The site on Stage V sporulation protein G from Bacillota posed a problem of mixed chemistry. Exposed aromatic rings and stretches of backbone lay among closely interspersed acidic and basic side chains, so an antibody Fv had to cover nonpolar patches while finding partners for charges of both signs.

Target sequence: MQISEVRLKKRDGDDKFLASGSITFEGMFVVSGIKVMRAKSGDLFVAYPSWKNSDGEYKDVCFPMTKALREDINMQVLSKYEEL

Starting Fv: VH: QVQLQQSGPRLVRPSQTLSLTCAISGDSIDDYTEAWSWIRQSPSRGLEWLGRTLYRRSWANDYAVSVKSRITVNPDTSRNQFTLQLNSVTPEDTALYYCARMDTKFELIFGYFDYWGQGTLVTVSS VL: QSALTQPASVSGSPGQSITISCTGTSSDIGFGAAFSWYQQHPDKAPKVLLYEGDDRASGVSSRFSGSKSGNTASLTISGLQAEDQADYHCSSVNFDQDVVFGGGTKLTVL

The two are predicted to dock like this:
């Protein structure tokens, strides 16, 4: 599954939530609401959309199901972030 | 250097509330890459996940279906700790209780328990 | 009745390889993008060995490896040592993003 586009908007004023945007797969499917975050280790990572249901539980909405895809997304999104 | 230190009563009577505390050192409870869980162990059921508290944009709790009606897990950021309350206990709630840090690897489906408390054997008996 | 099924016991001799299986439904283990394995010595808390299927936790020997095929995950311990005698637990994050565990496997090193 090929990433065809990454769009990011840099976010000011927060040292943990650094950017938000979207990933387009194969020019056909867009995941919006992805975030670039900073872990307490200082490492950057990509957070995926989630929602809080009426019972107060967080549920992940979408996510990569393989390590290979997660690593590819991290590489491309974080590379895009560095260009901002 | 992350350590989870448990405390709380080891004997609880039926129908009362089981309350345990897990104090965190070497880490902060409000890190959004982690979730903080309670797990119990008994000879008849093995390891059983009870629930977790986690911080994303706000605090949220997820509870196992088997205990959802009786359980509360509360974070306390000022003391860097979290608690378990299990209401209306019966002898079937007798178990070795653990708190554990869940490293979520950014998403819950990648989570695993990298640090565990020392365990507290709680007996529910008259 | 654990959501994940493990053999109750497994045995092996020093130097041999052994495999511990962990099987669930597609919603309990087949859906989970990551599964993990824990080692528990008597009177000790569990300790993570593997996460995300085959990633080793810090300080864990390369003798421990994991794999998954369909709804069955496997832990393989090569070059079996006396210190490997312990209980082993598999875990997955299921369809509802709840944590589920296997019933545990007692490994005896003969």
């Amino acid at each position: 599954m090929q990433i065809s586009e990454v769009r990011l908007k840099k976010r000011d004023g927060d040292d943990k939530f650094l950017a938000s945007g979207s990933i387009t797969f194969e020019g056909m499917f867009v995941v919006s609401g992805i975030k670039v975050m900073r872990a307490k280790s200082g490492d950057l990572f990509v957070a995926y959309p989630s929602w809080k249901n009426s019972d107060g539980e967080y549920k992940d909405v979408c996510f990569p199901m393989t390590k290979a895809l997660r690593e590819d997304i991290n590489m491309q999104v974080l590379s895009k972030y560095e260009e901002l | 250097q992350v350590q989870l230190q448990q405390s709380g009563p080891r004997l609880v009577r039926p129908s009362q509330t089981l309350s345990l505390t897990c104090a965190i050192s070497g880490d902060s409870i409000d890190d959004y890459t982690e979730a903080w869980s309670w797990i119990r162990q008994s000879p008849s059921r093995g390891l059983e996940w009870l629930g977790r508290t986690l911080y994303r944009r706000s605090w949220a709790n997820d509870y196992a279906v088997s205990v959802k009606s009786r359980i509360t897990v509360n974070p306390d950021t000022s003391r860097n700790q979290f608690t378990l309350q299990l209401n209306s206990v019966t002898p079937e709630d007798t178990a070795l209780y653990y708190c554990a840090r869940m490293d979520t690897k950014f998403e819950l489906i990648f989570g695993y328990f990298d640090y565990w408390g020392q365990g507290t054997l709680v007996t529910v008996s008259s | 009745q654990s959501a994940l099924t493990q053999p109750a016991s497994v045995s092996g001799s020093p130097g041999q390889s052994i495999t511990i299986s962990c099987t669930g439904t597609s919603s309990d283990i087949g859906f989970g993008a990551a599964f993990s394995w824990y080692q528990q010595h008597p009177d000790k808390a569990p300790k993570v060995l593997l996460y995300e299927g085959d990633d080793r936790a810090s300080g864990v020997s390369s003798r421990f490896s994991g794999s998954k095929s369909g709804n069955t995950a496997s832990l393989t311990i090569s070059g079996l040592q006396a210190e490997d005698q312990a209980d082993y637990h598999c875990s997955s994050v299921n369809f509802d993003q709840d944590v589920v565990f296997g019933g545990g496997t007692k490994l005896t090193v003969l």

All structures and binding effects described here were computed, not measured. Binder residues carry H: (heavy chain) or L: (light chain), target residues have no prefix, and numbering is sequential along each chain. Each step was made on, and compared with, the template, meaning the best design up to that point.

## Step 1: A hydroxyl in CDR-L1

L:Phe31Tyr added a hydroxyl to a ring that rested against Phe63. Given this mutation, the model expected essentially unaltered binding, and the template stayed. Tyrosine kept Phe63 and also reached Met65, while H:Phe110 lost Pro64. Either ring seemed to serve.

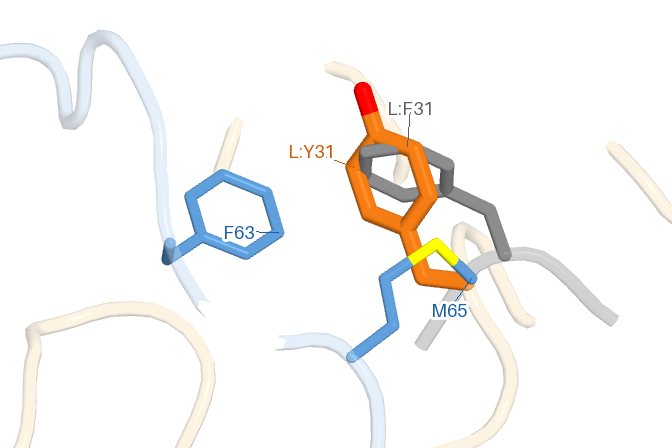
L:Phe31Tyr, with the old side chain in gray, the new one in orange, and target residues Phe63 and Met65 in blue. Throughout, dashed lines are the polar contacts of just the one model drawn; the text goes by what most predictions agree on, which may be fewer bonds.

## Step 2: CDR-H1 and CDR-H3

H:Tyr32Trp, H:Glu34Gln, H:Phe106Leu and H:Ile109His came together. The tyrosine had touched Lys16, Met37, Phe45 and the Arg38 backbone, and the glutamate had paired with Lys40. The phenylalanine had lain against Phe45, the isoleucine against Phe63.

What the set did, basically, was leave predicted binding as it was, so it was dropped. Tryptophan met Arg38 and Ala39, leucine met Met37 and Ala47, histidine added a hydrogen bond to Asp60, and glutamine had no steady partner. H:Asp30 replaced H:Asp27 at Lys40. Gains and losses may have cancelled.

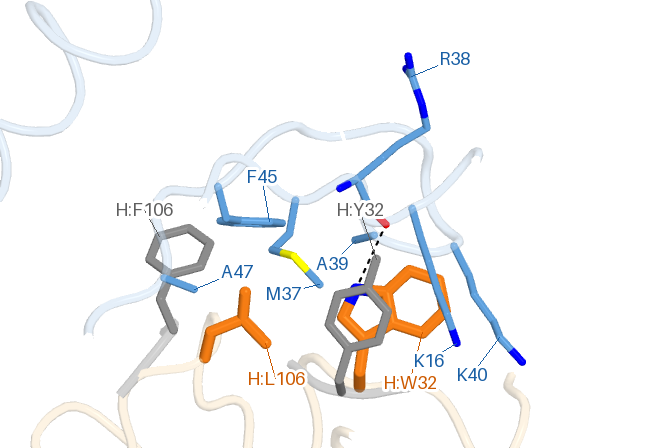
H:Tyr32Trp and H:Phe106Leu with Met37, Arg38, Ala39, Phe45 and Ala47.

## Step 3: Charges on both chains

This step combined H:Glu34Asp, H:Arg101Asp, L:Ala33Ile and L:Glu52Gln. H:Glu34 had formed a salt bridge with Lys40, and L:Glu52 with Arg70. The arginine had sat near Lys40, and the alanine had grazed Met65.

Swapping these in left a weaker predicted binder, and the template stood. The model could not place the variant reliably on the target, so no contacts were available to explain the loss.

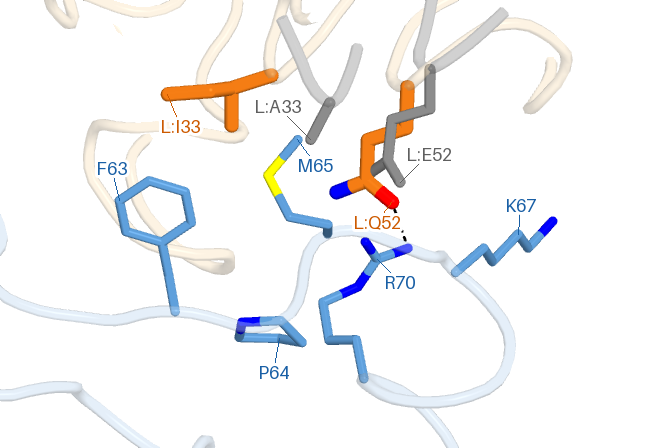
L:Glu52Gln and L:Ala33Ile with Phe63, Met65, Lys67 and Arg70.

## Step 4: Polar residues across the interface

The mutations were H:Asp27Glu, H:Ser58Asp, H:Glu107Phe and L:Gln97Lys. The aspartate had paired with Lys40, and the serine had hydrogen-bonded to Lys52. H:Glu107 had contacted Tyr48 close to the like-charged Asp60, and the glutamine had held Lys59 and Asp60.

Given these mutations, the model expected similar binding, and none was kept. Phenylalanine settled among Tyr48, Phe63, Pro64 and Arg70, and H:Asp58 paired with Lys52. Lost salt bridges to Lys40 and the scant contact made by L:Lys97 may have offset this.

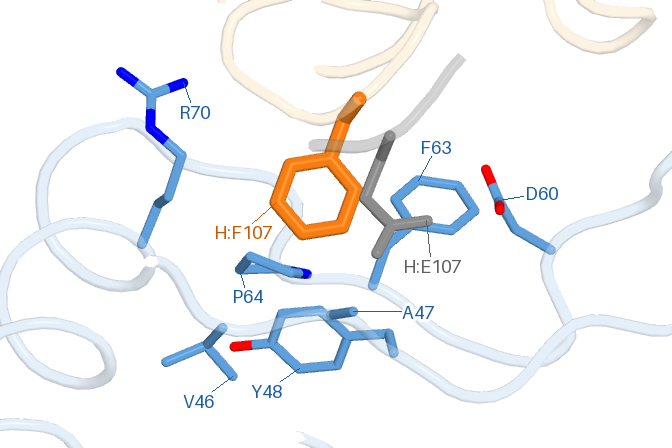
H:Glu107Phe with Tyr48, Asp60, Phe63, Pro64 and Arg70.

## Step 5: Proline in CDR-H1

H:Tyr32Pro removed the ring that touched Lys16, Met37 and Phe45 and hydrogen-bonded to the Arg38 backbone. This basically left predicted binding where it was, and the template stayed. Proline made no lasting contact, suggesting that the tyrosine contributed less than its contacts implied.

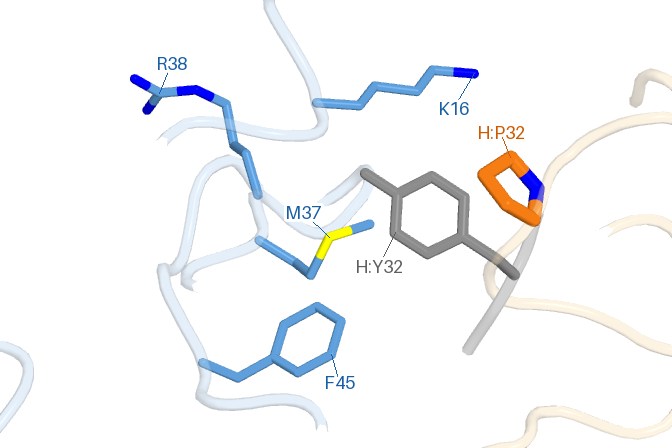
H:Tyr32Pro with Lys16, Met37, Arg38 and Phe45.

## Step 6: An acid in CDR-L1

L:Gly32Glu replaced a glycine that had no consistent target contact. Swapping in glutamate made the Fv a stronger predicted binder, and this became the template. Glutamate had no steady partner either, although H:Glu107 no longer sat close to Asp60. Direct contacts did not explain the gain, which may have come from a less flexible loop.

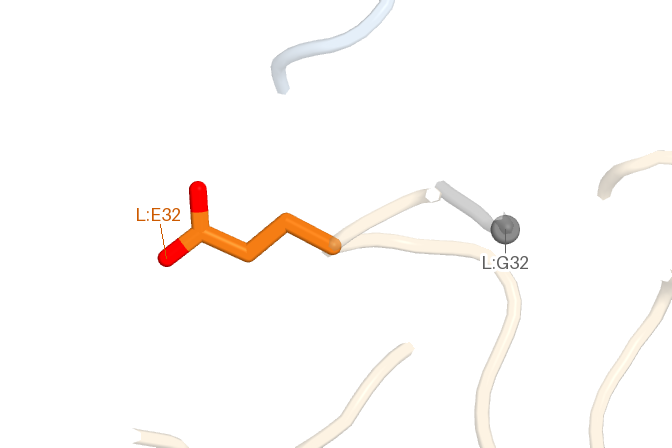
L:Gly32Glu, with the old binder superimposed on the new pose.

## Step 7: CDR-H3 and the light-chain loops

H:Ile109Ala, L:Phe31Tyr, L:Glu52Leu and L:Asp98Lys were combined. The isoleucine had contacted Asp60 and Phe63, the phenylalanine Phe63 and Met65. The glutamate had paired with Arg70, and the aspartate had lacked a partner.

Given this set, the model expected improved binding, and all four mutations entered the template. L:Lys98 formed a salt bridge with Glu57, despite nearby Lys59, which paired with H:Asp62. The leucine backbone hydrogen-bonded to Lys67, and alanine and tyrosine stayed on Phe63. The new charge pairs plausibly helped, though no single mutation could be credited.

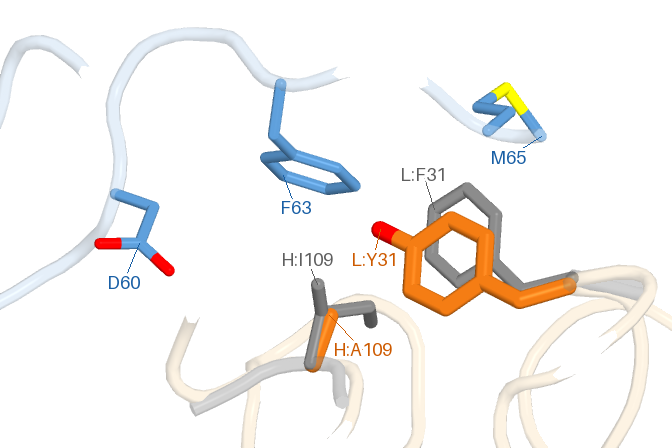
L:Phe31Tyr and H:Ile109Ala with Asp60, Phe63 and Met65.

## Step 8: An acid in CDR-H2

H:Trp59Asp changed a residue whose backbone hydrogen-bonded to Lys52. What it did was reduce predicted binding sharply, and it was rejected. The backbone bond survived, while H:Tyr32 lost Lys16 and L:Leu52 lost Lys67. These shifts hardly explained so large a drop. Perhaps the loop accommodated a carboxylate poorly here.

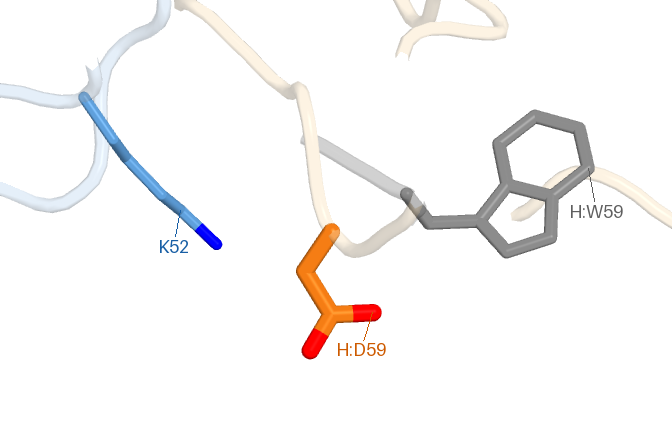
H:Trp59Asp with Lys52.

## Step 9: CDR-H3 and CDR-L2

H:Leu108Asn came with L:Asp54Glu and L:Asp55Asn. The leucine backbone had hydrogen-bonded to Asp60, and both aspartates had paired with Lys67.

Swapping these in left a weaker binder in the model, so the template stood. H:Asn108 added hydrogen bonds to Ser50 and Asp60 and leaned on Tyr58, but both salt bridges to Lys67 disappeared. Their loss was the likelier cause.

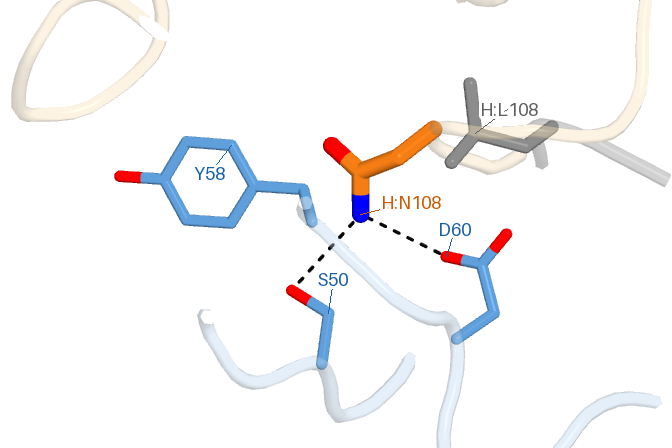
H:Leu108Asn with Ser50, Tyr58 and Asp60.

## Step 10: Arginines in CDR-H2

The mutations were H:Arg56Leu, H:Arg57Ile and H:Asn61Thr. H:Arg56 had rested on Tyr58, H:Arg57 had sat near the like-charged Lys35, and the asparagine had brushed Gly56 and Glu57.

Given these, the model expected greatly diminished binding, and they were discarded. Leucine still touched Tyr58, while isoleucine and threonine made backbone hydrogen bonds to Tyr58 and Gly56, so the contacts offered no explanation. Removing two positive charges may have disturbed the loop or its electrostatic fit.

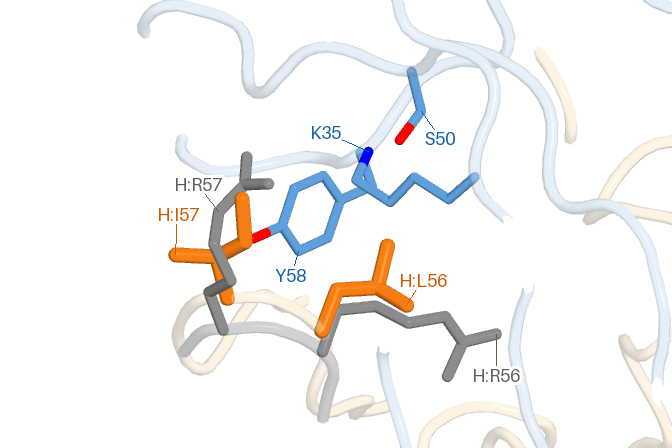
H:Arg57Ile and H:Arg56Leu with Lys35, Ser50 and Tyr58.

## Step 11: Smaller side chains

H:Arg57Ser and H:Glu107Ser accompanied the reversion L:Glu32Gly. The arginine had been near Lys35, and L:Glu32 had skimmed Met65 and Thr66. H:Glu107 had touched Tyr48, Asp60 and Phe63 and paired with Arg70.

The set basically left predicted binding as it was and was not adopted. H:Ser57 hydrogen-bonded to Tyr58 and H:Ser107 to Asp60, possibly compensating for lost contacts. Glycine had no stable partner.

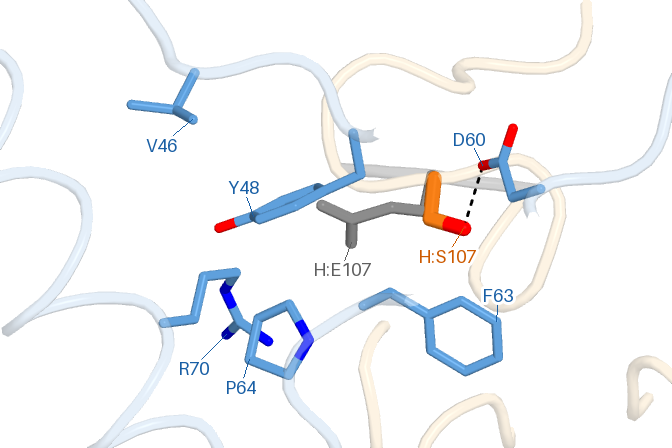
H:Glu107Ser with Tyr48, Asp60, Phe63 and Arg70.

## Step 12: Serine alone in CDR-H3

H:Glu107Ser by itself removed the same glutamate from Tyr48, Asp60, Phe63 and Arg70. Swapping it in left about as good a predicted binder, and the template stayed. Serine again bonded to Asp60 and touched Phe63, while L:Leu52 and L:Asp54 lost their bonds to Lys67. The salt bridge to Arg70 thus appeared dispensable.

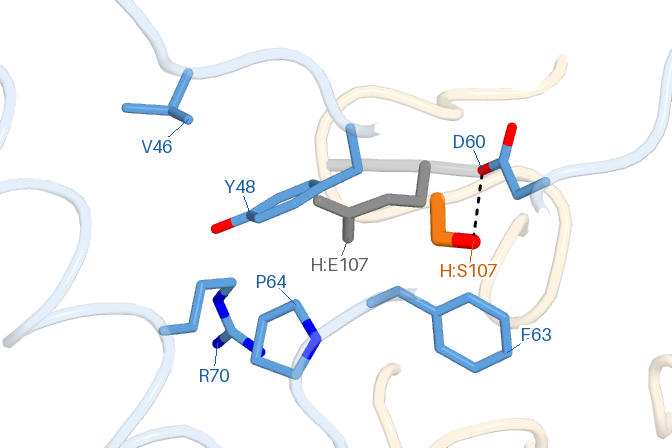
H:Glu107Ser with Val46, Tyr48, Asp60, Phe63, Pro64 and Arg70.

## Step 13: Proline in CDR-H2

H:Trp59Pro replaced the tryptophan whose backbone bonded to Lys52. Given proline, the model expected little change in binding, and the template stood. The backbone bond persisted. The indole therefore seemed unnecessary, which pointed to aspartate itself as the problem in step 8.

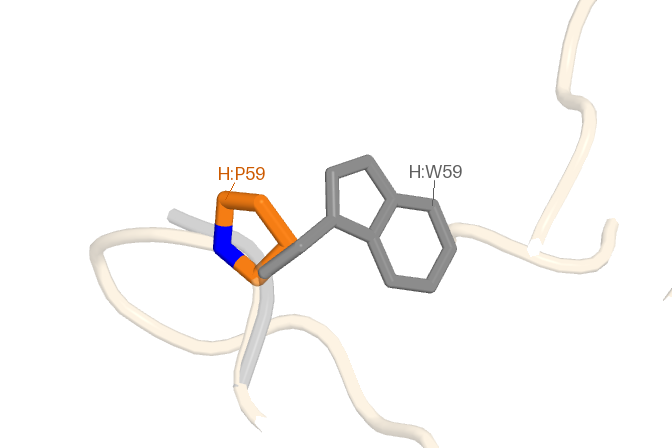
H:Trp59Pro in close-up.

## Step 14: Tyrosines and an amide

H:Ala60Tyr, H:Glu107Tyr and H:Leu108Asn were combined. The alanine had touched Tyr58, and the leucine backbone had bonded to Asp60. The glutamate had contacted Tyr48, Asp60, Phe63 and Arg70.

What the trio did was boost predicted binding, and the variant became the template. H:Tyr60 lay against Lys52 and Tyr58. H:Tyr107 fitted among Tyr48, Phe63, Pro64 and Arg70 and hydrogen-bonded to the Pro64 backbone, while H:Asn108 added bonds to Ser50 and Tyr58. L:Glu32 and L:Ala33 also bonded to Met65, backbone to backbone. Wider aromatic coverage and added hydrogen bonds probably acted together.

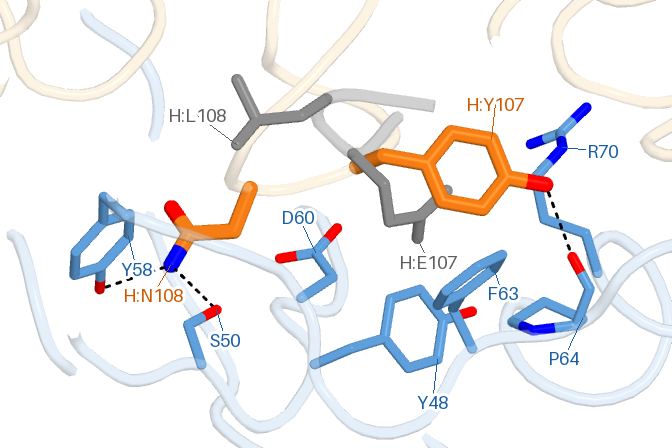
H:Glu107Tyr and H:Leu108Asn with Tyr48, Ser50, Tyr58, Phe63, Pro64 and Arg70.

## Step 15: CDR-H3 and CDR-L1

H:Tyr107Ser, H:Asn108Leu and L:Glu32Gly were made together. The tyrosine had covered Tyr48, Phe63, Pro64 and Arg70, the asparagine had bonded to Ser50, Tyr58 and Asp60, and the glutamate had contacted Met65 and Thr66.

Swapping these in left a weaker predicted binder, and the template was retained. Serine reached only Asp60 and Phe63, leucine lacked the amide's hydrogen bonds, and glycine lost contact. Salt bridges from H:Asp31 and H:Glu34 to Lys40 also vanished. Any of these losses could have contributed.

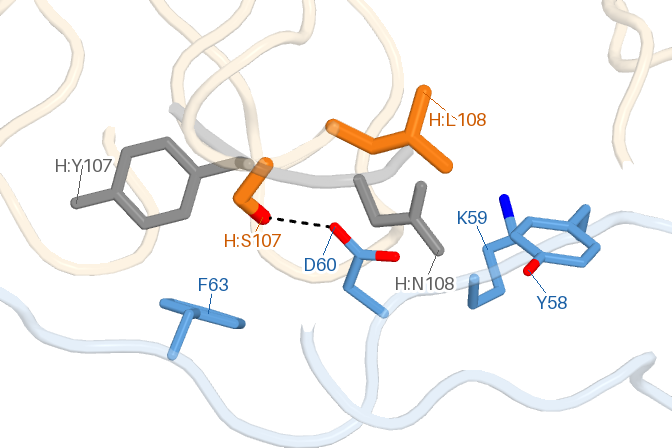
H:Asn108Leu and H:Tyr107Ser with Tyr58, Lys59, Asp60 and Phe63, the old binder superimposed on the new pose.

## The resulting design

The best design came from step 14 and carried the mutations of steps 6, 7 and 14. It was predicted to bind far better than the start, with a confidently modelled interface.

Final Fv: VH: QVQLQQSGPRLVRPSQTLSLTCAISGDSIDDYTEAWSWIRQSPSRGLEWLGRTLYRRSWYNDYAVSVKSRITVNPDTSRNQFTLQLNSVTPEDTALYYCARMDTKFYNAFGYFDYWGQGTLVTVSS VL: QSALTQPASVSGSPGQSITISCTGTSSDIGYEAAFSWYQQHPDKAPKVLLYLGDDRASGVSSRFSGSKSGNTASLTISGLQAEDQADYHCSSVNFDQKVVFGGGTKLTVL

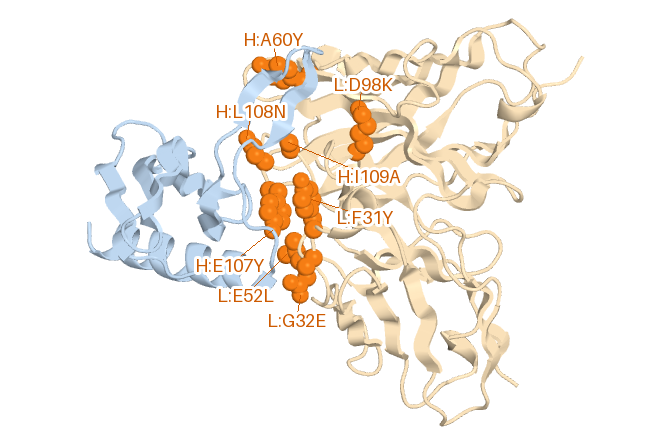
The whole final complex, with the target in pale blue, the binder in pale orange, and side chains that differ from the start as orange spheres.

The predictions favored aromatic cover for the target's exposed rings: tyrosine at H:107 against Tyr48, Phe63 and Pro64, tyrosine at H:60 against Tyr58, and either phenylalanine or tyrosine at L:31 against Phe63. Beside these they favored a small hydrogen-bonding amide at H:108 and glutamate over glycine at L:32, whose backbone ended up bonded to Met65. Apart from L:Gly32Glu, the gains came in groups and were supported only as combinations.

Around this core, the favored design matched charges, with CDR-H1 acids facing Lys40, aspartates at L:54 and L:55 facing Lys67, and lysines at H:68 and L:98 facing Glu57. The rings of H:Tyr32 and H:Trp59 appeared replaceable. The predictions argued most strongly against aspartate at H:59 and against the CDR-H2 set that made both H:Arg56 and H:Arg57 aliphatic, and they also disfavored the set that left Lys67 without an acidic partner.